The target is a cupin type-2 domain-containing protein: MPDDQPCRPIALPAASAPPRTKPSNYPEPFFSRMAGREKRPLGDLFGLRNFGVNLTRLVPGGESALLHRHSRQDEFVYILEGEPTLVTDQGEVALSPGHCAGFPAGGVAHQLVNRTGRDVVYLEIGDRTPGDEGSYPHDDLQATLGPDGKWIFTHKDGQPY

The starting design is an antibody Fv: VH: QVQLVQSGAEVKKPGASVKVSCKAFGYPFIYFPIHWVRQAPGQGLEWVGWISFRFDLTNYAQKFQGRVTMTRDTSISTAYMELSRLRSDDTAVYYCARTGYSPRGLAIWGQGTMVTVSS VL: DIQMTQSPSSVSASVGDRVTIACRASESIYDYLNWYQQRPGKAPQLLIYAASNLQSGVPSRFSGSGSGTDFTLTINSLQPEDFATYYCQQSSGTPWTFGGGTKLEIK

Predicted starting complex, target first:
Amino acid sequence: MPDDQPCRPIALPAASAPPRTKPSNYPEPFFSRMAGREKRPLGDLFGLRNFGVNLTRLVPGGESALLHRHSRQDEFVYILEGEPTLVTDQGEVALSPGHCAGFPAGGVAHQLVNRTGRDVVYLEIGDRTPGDEGSYPHDDLQATLGPDGKWIFTHKDGQPY
Amino acid sequence: QVQLVQSGAEVKKPGASVKVSCKAFGYPFIYFPIHWVRQAPGQGLEWVGWISFRFDLTNYAQKFQGRVTMTRDTSISTAYMELSRLRSDDTAVYYCARTGYSPRGLAIWGQGTMVTVSS
Amino acid sequence: DIQMTQSPSSVSASVGDRVTIACRASESIYDYLNWYQQRPGKAPQLLIYAASNLQSGVPSRFSGSGSGTDFTLTINSLQPEDFATYYCQQSSGTPWTFGGGTKLEIK
């Protein structure tokens, strides 16, 4: 038998990467709100440590995340299929295949929303700078990246969910 | 407990319409589209369409286009499927179903509503 | 529309047997293939989503494999409750479409 232990592939079709089985790290009710999002972690399959790369699909009505910004981590997206709306705290922009957007740490709050009847597919890249915080202008949620690399979510007043 | 509860069986004549309801319990209704799937007696499963409640999006299989309307009342967590100009070959059990946390598999199903079309 | 061809249409087997059921799509659906079990008079129940992921609460004797156009459901060590009809279904594109079903009967 060929060795079936996990090896890093040199290359693979991105659509063949397994989807993430846990849809979100958010607490309820935000966990359920992410039900229209399917992430395929590509970077982890290649052993990338300094940034994440996901192939992400939004079904009609799906959202990439809550409207949010990071204090330390940069994000980048590249649209492959469909016509998502980029929502920011400074306005909205319709995107289409071939569009990209970058979100430096401390910049505008952002999310992608699929308001169409067709799937949206995009590449999502984010760095893994430690000590990051996530803030959410429209939701009672605050996130802090712990020293163990796990996000801690609380209400904005600090109470746990 | 997460569940979908459908309205009771219907007997209709050809040319009439039927409206089946699907009430959702135990989850945030607006975040999960409702799919409708039918099964004629002794036959397989056939997708009718879906409705997404965020932004009022619908998609119907072509064979039902023009005869099916899917609606909702979010205040009572209820989805509806109305099928018009009924024919005898519309006789089937009609299921509503919802995806799991994966958006691609129908993890939660209603009990089904038998619709019988006979003259 | 994406056509799903399921084989065999029926199979007779004994408790303890291993059974495989095949499903073929008319075009690539990647891994957007689901498997359902339906007992007589009951609604379908999801077994496998995204070709190979076991739905919560489904016994480990069920497994799915495949990608692209060719998919397989395997049931290891059949139990009495496994005698039912099985459907594959693609969720790659609308309309979502089902295979014709495989009736698994006790021998």

The site runs from a helix carrying Phe31, Ser32 and Arg33, across the charged strand residues Glu38, Arg40 and Arg57, to the Val59–Glu63 loop and the neighbouring Val113–Asp119 stretch. Binder residues always carry VH or VL, and residues without a chain label belong to the target. Numbering is sequential along each chain and follows no antibody scheme. All structures and outcomes here are computed predictions, untested by experiment.

Each round is built on, and compared with, the best design so far, called the incumbent.

## Round 1: VH Y31D + VH L57N + VL D31V

In the starting design, VH Tyr31 rests on Ser32 and Arg33, VH Leu57 lies against Pro60, Arg115 and Thr116, and VL Asp31 forms a salt bridge with Arg40. The predicted verdict is strongly destabilizing for binding, and the start remains the incumbent.

The variant cannot be placed reliably on the target. Giving up an aromatic ring, a hydrophobic side chain and a charge pair together is a plausible cause, but their shares cannot be separated.

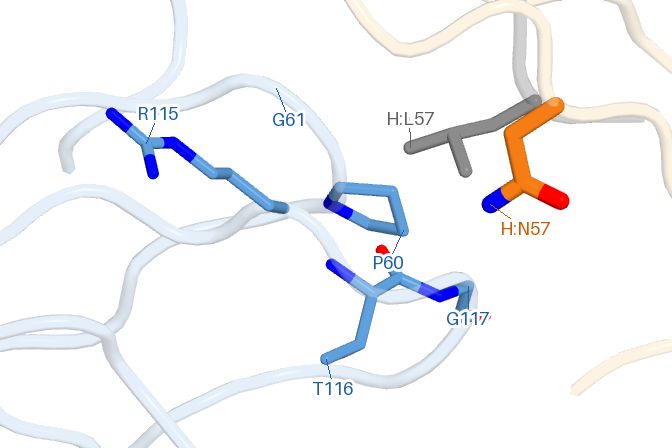
VH L57N is laid onto the earlier design's pose near Pro60, Arg115 and Thr116, with the old side chain gray, the new one orange and target residues blue. Each close-up shows one of several predicted models, with close polar atoms joined by dashes; the text goes by what most predictions agree on, which may be fewer bonds.

## Round 2: VH F53P + VH R104Y + VL L33F

VH Arg104, in CDR-H3, pairs with Asp119 but also sits near the positive Arg57. Neither VH Phe53 in CDR-H2 nor VL Leu33 in CDR-L1 keeps a lasting contact with the target. With these changes, predicted binding improves, and all three pass into the new incumbent.

VH Tyr104 lies against Glu38, Arg57, Val59 and Asp119 and hydrogen-bonds to Asp119, while the other two new residues stay off the target. Elsewhere, VH Ser52 and VH Arg54 gain hydrogen bonds to the backbone of Pro60 and Gly61 respectively, VL Tyr32 settles against Glu38, and VH Tyr31 leaves Ser32. Tyrosine may help by removing repulsion and adding surface, though this round cannot credit any single change.

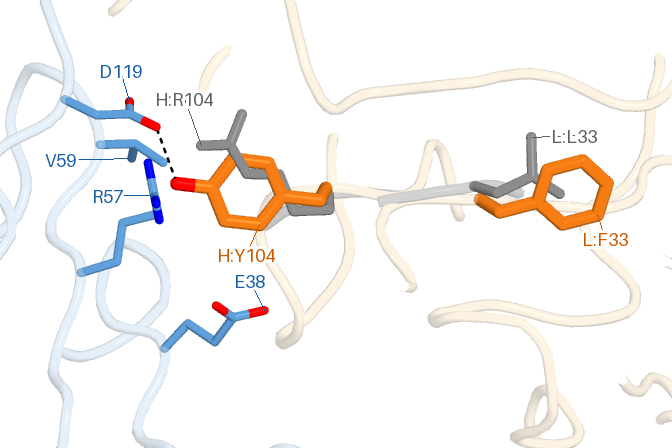
VH R104Y and VL L33F are shown with target Glu38, Arg57, Val59 and Asp119.

## Round 3: VH Y31R

In the incumbent, VH Tyr31 of CDR-H1 leans on Arg33 in the helix. There is reason to expect that arginine here makes binding much weaker, and the change is dropped.

No dependable pose emerges. A positive charge beside Arg33 is probably unwelcome. Aspartate at this position also belonged to a poor variant in round 1, so loss of the ring may be the common factor.

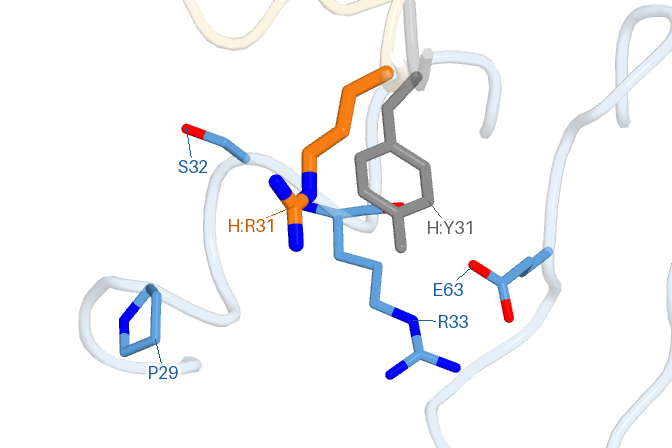
VH Y31R is shown with target Pro29, Ser32, Arg33 and Glu63.

## Round 4: VH R54H + VH F55N + VH Y101R

In CDR-H2, VH Arg54 forms a salt bridge with Glu63 and bonds to the Gly61 backbone, close to the like-charged Arg33, while VH Phe55 covers Gly61, Val113 and Arg115. In CDR-H3, VH Tyr101 meets Pro23, Phe31 and Ser32 and hydrogen-bonds to Ser32. The combination is computed to be heavily destabilizing for binding, so the incumbent stands.

The bound arrangement is too uncertain to read. Replacing two aromatic rings with polar groups while disturbing a salt bridge probably removes too much of the interface, but no one change can be blamed.

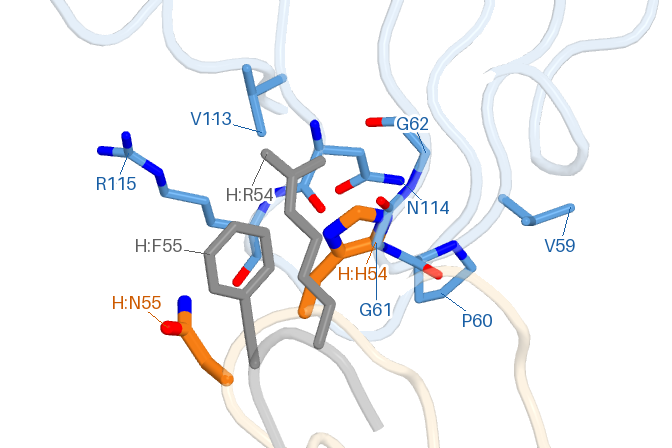
VH R54H and VH F55N are laid onto the earlier design's pose near target Val59–Gly62 and Val113–Arg115.

## Round 5: VH P33L

VH Pro33, in CDR-H1, has no persistent contact with the target. With leucine in its place, modelled binding improves greatly, and this variant becomes the incumbent.

VH Leu33 reaches Val59, and VH Arg54 now also presses against Gly61. The likely gain is hydrophobic contact with a valine that proline is too short to reach. Freeing the backbone from the proline ring may contribute as well.

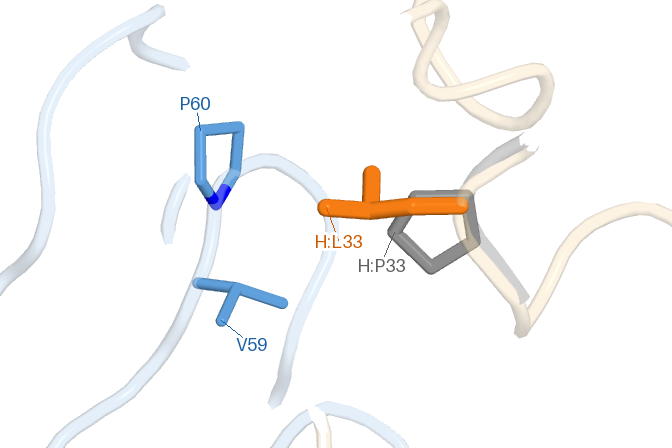
VH P33L is shown with target Val59 and Pro60.

## Round 6: VH P28L

VH Pro28, earlier in CDR-H1, rests against Ser32. There is reason to expect that leucine makes binding neither stronger nor weaker, and proline stays.

VH Leu28 touches the same serine, and VH Tyr31 picks up a hydrogen bond to Arg33 without evident benefit. Unlike the leucine of round 5, this one finds no new hydrophobic partner, which may be why it adds nothing.

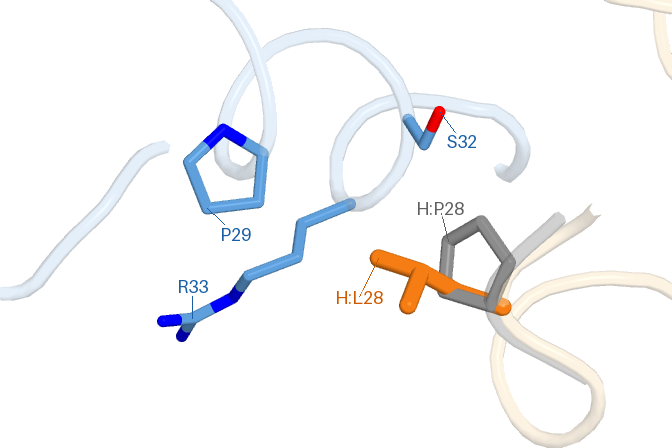
VH P28L is shown with target Pro29, Ser32 and Arg33.

## Round 7: VH Y104H

VH Tyr104 spans Glu38, Arg57 and Val59 and hydrogen-bonds to Asp119. The predicted verdict on histidine is destabilizing for binding, and tyrosine is kept.

VH His104 makes a hydrogen bond to Glu38 but gives up the tyrosine's packing and its link to Asp119. VH Leu33 also loses Val59, and VH Ser52 loses Pro60. The smaller ring apparently cannot fill this space, and the hold on the adjacent loop seems to loosen with it.

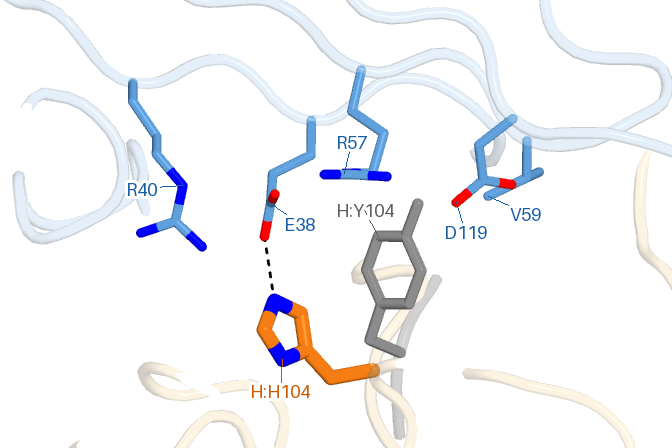
VH Y104H is shown with target Glu38, Arg40, Arg57, Val59 and Asp119.

## Round 8: VH G105S

VH Gly105, in CDR-H3, makes no sustained contact with the target. With serine here, predicted binding improves, and the change joins the incumbent.

VH Ser105 does not engage the target either, so the contacts do not explain the gain. One possibility is that serine, being less flexible than glycine, steadies the loop that presents VH Tyr101 and VH Tyr104.

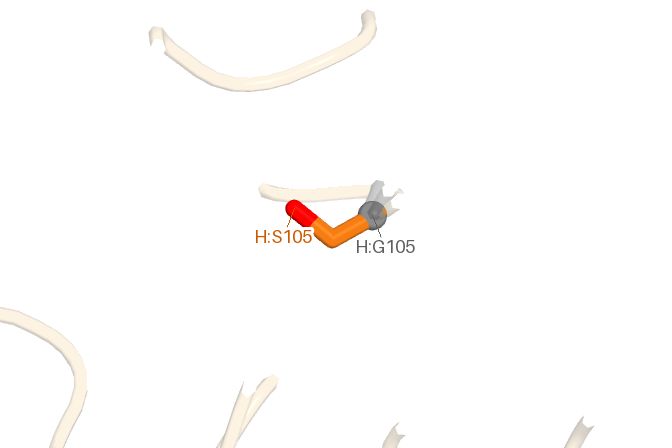
VH G105S is shown with no target residue close enough to draw.

## Round 9: VH R54S + VH Y101K + VL Y49H

VH Arg54 holds Gly61 and Glu63. VH Tyr101 sits against Pro23, Phe31, Ser32 and Ala35, with its hydrogen bond to Ser32, and the framework residue VL Tyr49 only grazes Thr21. These changes are expected to make binding far weaker, and none is carried forward.

The variant has no trustworthy placement. As in round 4, VH Arg54 is lost and a positive side chain replaces the ring facing a largely nonpolar patch. Either could be costly, and the effect of the VL change cannot be separated.

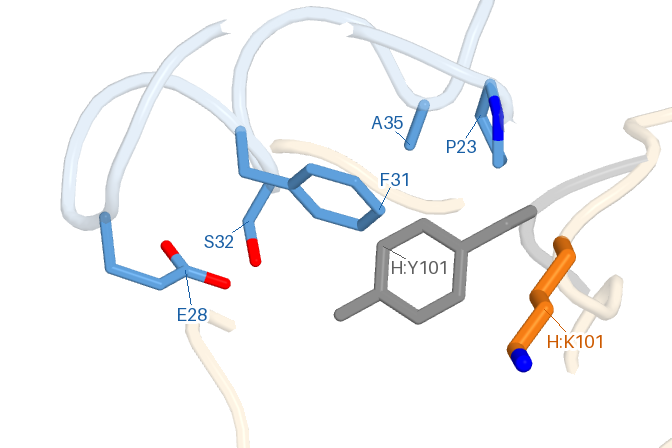
VH Y101K is shown with target Pro23, Glu28, Phe31, Ser32 and Ala35.

## Round 10: VH Y101F

This change removes only the hydroxyl of VH Tyr101, the residue that hydrogen-bonds to Ser32 and covers the patch around Phe31. The computed verdict is neutral for binding, and the incumbent keeps tyrosine.

VH Phe101 retains the packing against Pro23, Phe31, Ser32 and Ala35 but loses the hydrogen bond. This suggests that the ring does the useful work.

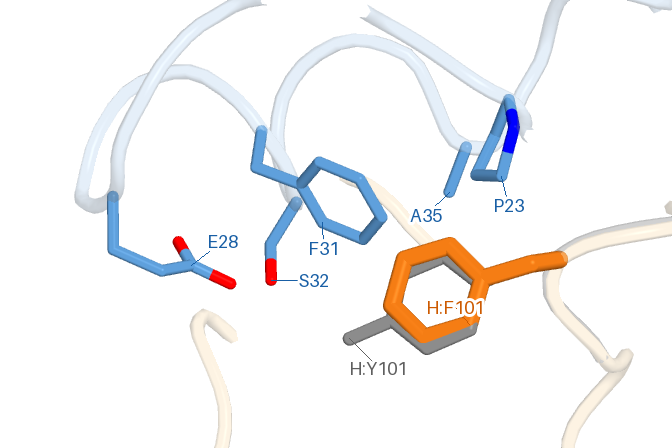
VH Y101F is shown with target Pro23, Glu28, Phe31, Ser32 and Ala35.

## Round 11: VH R54S

VH Arg54 pairs with Glu63, lies against Gly61 and bonds to its backbone, though it also brings a positive charge near Arg33. With serine substituted alone, predicted binding suffers badly, and arginine stays.

VH Ser54 just brushes Gly61, and the pose shifts: VH Leu57 leaves Pro60 and VH Tyr101 leaves Ser32. The arginine appears to be an anchor worth much more than any repulsion from Arg33. Its loss could by itself account for round 9, which therefore says little about lysine at VH position 101.

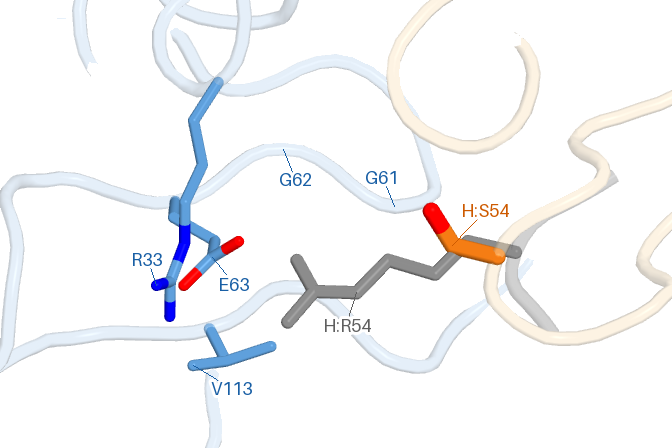
VH R54S is shown with target Arg33, Gly61, Gly62, Glu63 and Val113.

## Round 12: VH F55M

VH Phe55 lies across Gly61, Val113, Asn114 and Arg115. There is reason to expect that methionine makes binding weaker, so the incumbent is unchanged.

VH Met55 keeps Gly61 and Arg115 but misses Val113 and Asn114. VH Arg54 gains packing against Glu63, while VH Leu33 parts from Val59 and VH Ser52 from Pro60. Hydrophobicity alone seems insufficient, as a flexible chain covers less of this surface than a flat ring.

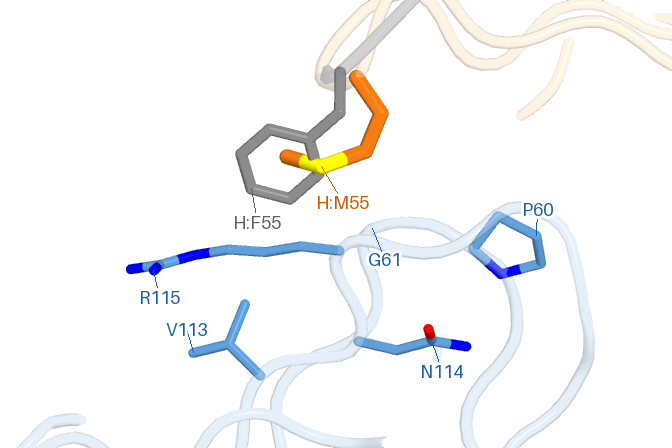
VH F55M is shown with target Pro60, Gly61 and Val113–Arg115.

## Round 13: VH F55Q

The same ring, between Gly61 and Val113–Arg115, now gives way to a polar amide. The change is predicted to be strongly destabilizing for binding, and phenylalanine remains.

VH Gln55 touches Gly61 and Arg115 and hydrogen-bonds to the backbone of Gly61, Asn114 and Arg115. Val113 is again uncovered, and VH Leu33 and VH Ser52 again lose their partners, although VH Tyr31 regains Ser32. The new bonds probably do little more than replace bonds to water, leaving the lost nonpolar contact uncompensated.

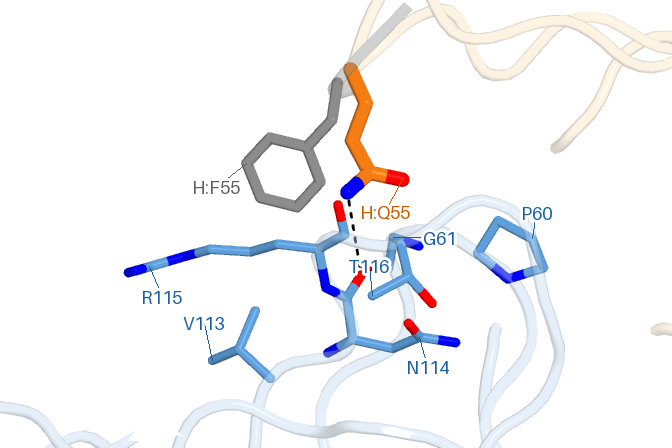
VH F55Q is shown with target Pro60, Gly61 and Val113–Thr116.

## Round 14: VL F33L

VL Phe33, which has no regular contact with the target, returns to the starting leucine. Modelled binding is essentially unaffected, and the incumbent retains phenylalanine.

The leucine also stays clear of the target. The gain in round 2 thus more likely comes from the VH changes, although the rest of the design has changed since then.

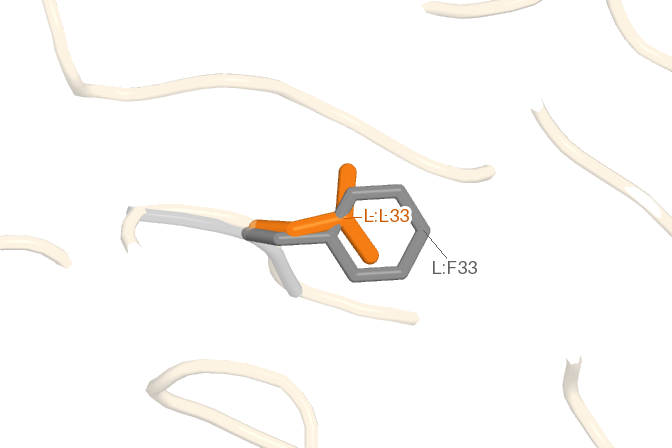
VL F33L is shown with no target residue near enough to draw.

## Round 15: VH F32V + VH Y104E + VL Y49L

VH Phe32, in CDR-H1, rests on Ser32 and Ala35. VH Tyr104 covers Glu38, Arg57, Val59 and Asp119, bonding to the last, and VL Tyr49 skims Thr21. The expectation for this set is much weaker binding, and it is not adopted.

VH Val32 hardly reaches its former partners, and VL Leu49 has no stable contact. VH Glu104 forms a salt bridge with Arg57 but sits near the acidic Glu38 and Asp119. New packing appears elsewhere at Pro19, Glu38 and Arg40, while VH Leu57 loses Arg115 and VH Tyr101 loses Ser32. Repulsion and lost aromatic surface are both plausible causes, and neither is isolated.

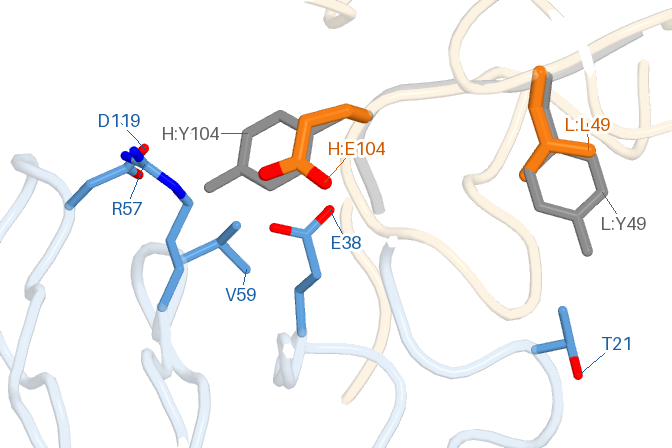
VH Y104E and VL Y49L are shown with target Thr21, Glu38, Arg57, Val59 and Asp119.

## Round 16: VL N53T

VL Asn53, in CDR-L2, makes only glancing contact with Thr21. The predicted verdict is neutral for binding, and asparagine stays.

VL Thr53 has no steady partner on the target, which suggests that the marginal contact contributes little.

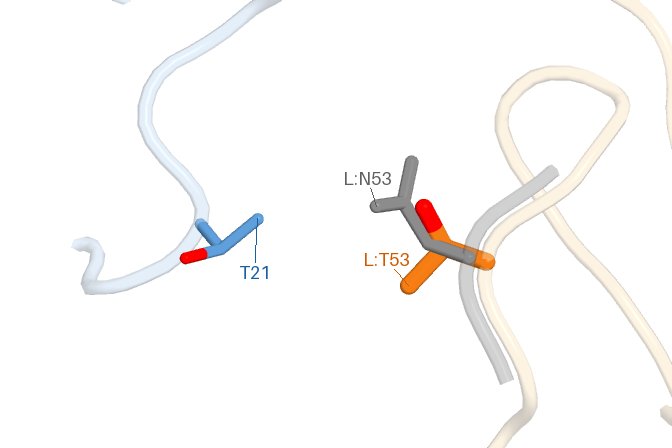
VL N53T is shown with target Thr21.

## The best design and what the target favors

The best design is the incumbent from round 8, carrying VH P33L + VH F53P + VH R104Y + VH G105S + VL L33F. It is predicted to bind far better than the start, with a confidently modelled interface.

Its sequence is: VH: QVQLVQSGAEVKKPGASVKVSCKAFGYPFIYFLIHWVRQAPGQGLEWVGWISPRFDLTNYAQKFQGRVTMTRDTSISTAYMELSRLRSDDTAVYYCARTGYSPYSLAIWGQGTMVTVSS VL: DIQMTQSPSSVSASVGDRVTIACRASESIYDYFNWYQQRPGKAPQLLIYAASNLQSGVPSRFSGSGSGTDFTLTINSLQPEDFATYYCQQSSGTPWTFGGGTKLEIK

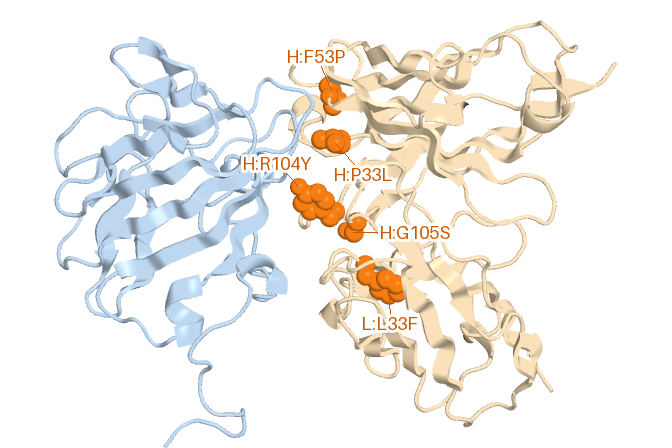
The final complex is shown with the target pale blue, the binder pale orange and the side chains that differ from the start as orange spheres.

The predictions favor a close hold on the Val59–Glu63 loop and its surroundings. Single changes support arginine at VH 54 for Glu63 and the Gly61 backbone, phenylalanine at VH 55 for Gly61 and Val113–Arg115, and leucine at VH 33 for Val59. They also support tyrosine at VH 104, where a large neutral ring seems to suit the mixed charges of Glu38, Arg57 and Asp119. Serine is favored over glycine at VH 105, for reasons the contacts do not show.

On the helix side, the predictions favor keeping VH Tyr31 and accept either tyrosine or phenylalanine at VH 101. VH Phe32, VH Leu57 and the salt bridge from VL Asp31 to Arg40 are prudent to keep, though they are changed only in combinations. VH 28, VL 33 and VL 53 tolerate the alternatives tried.

The predictions disfavor shortening VH Arg54 to serine, placing arginine at VH 31, and trading the rings at VH 55 or VH 104 for smaller or more polar groups, even ones that form new hydrogen bonds. A charge of either sign at VH 104 also calls for caution, because it meets a like charge on the target.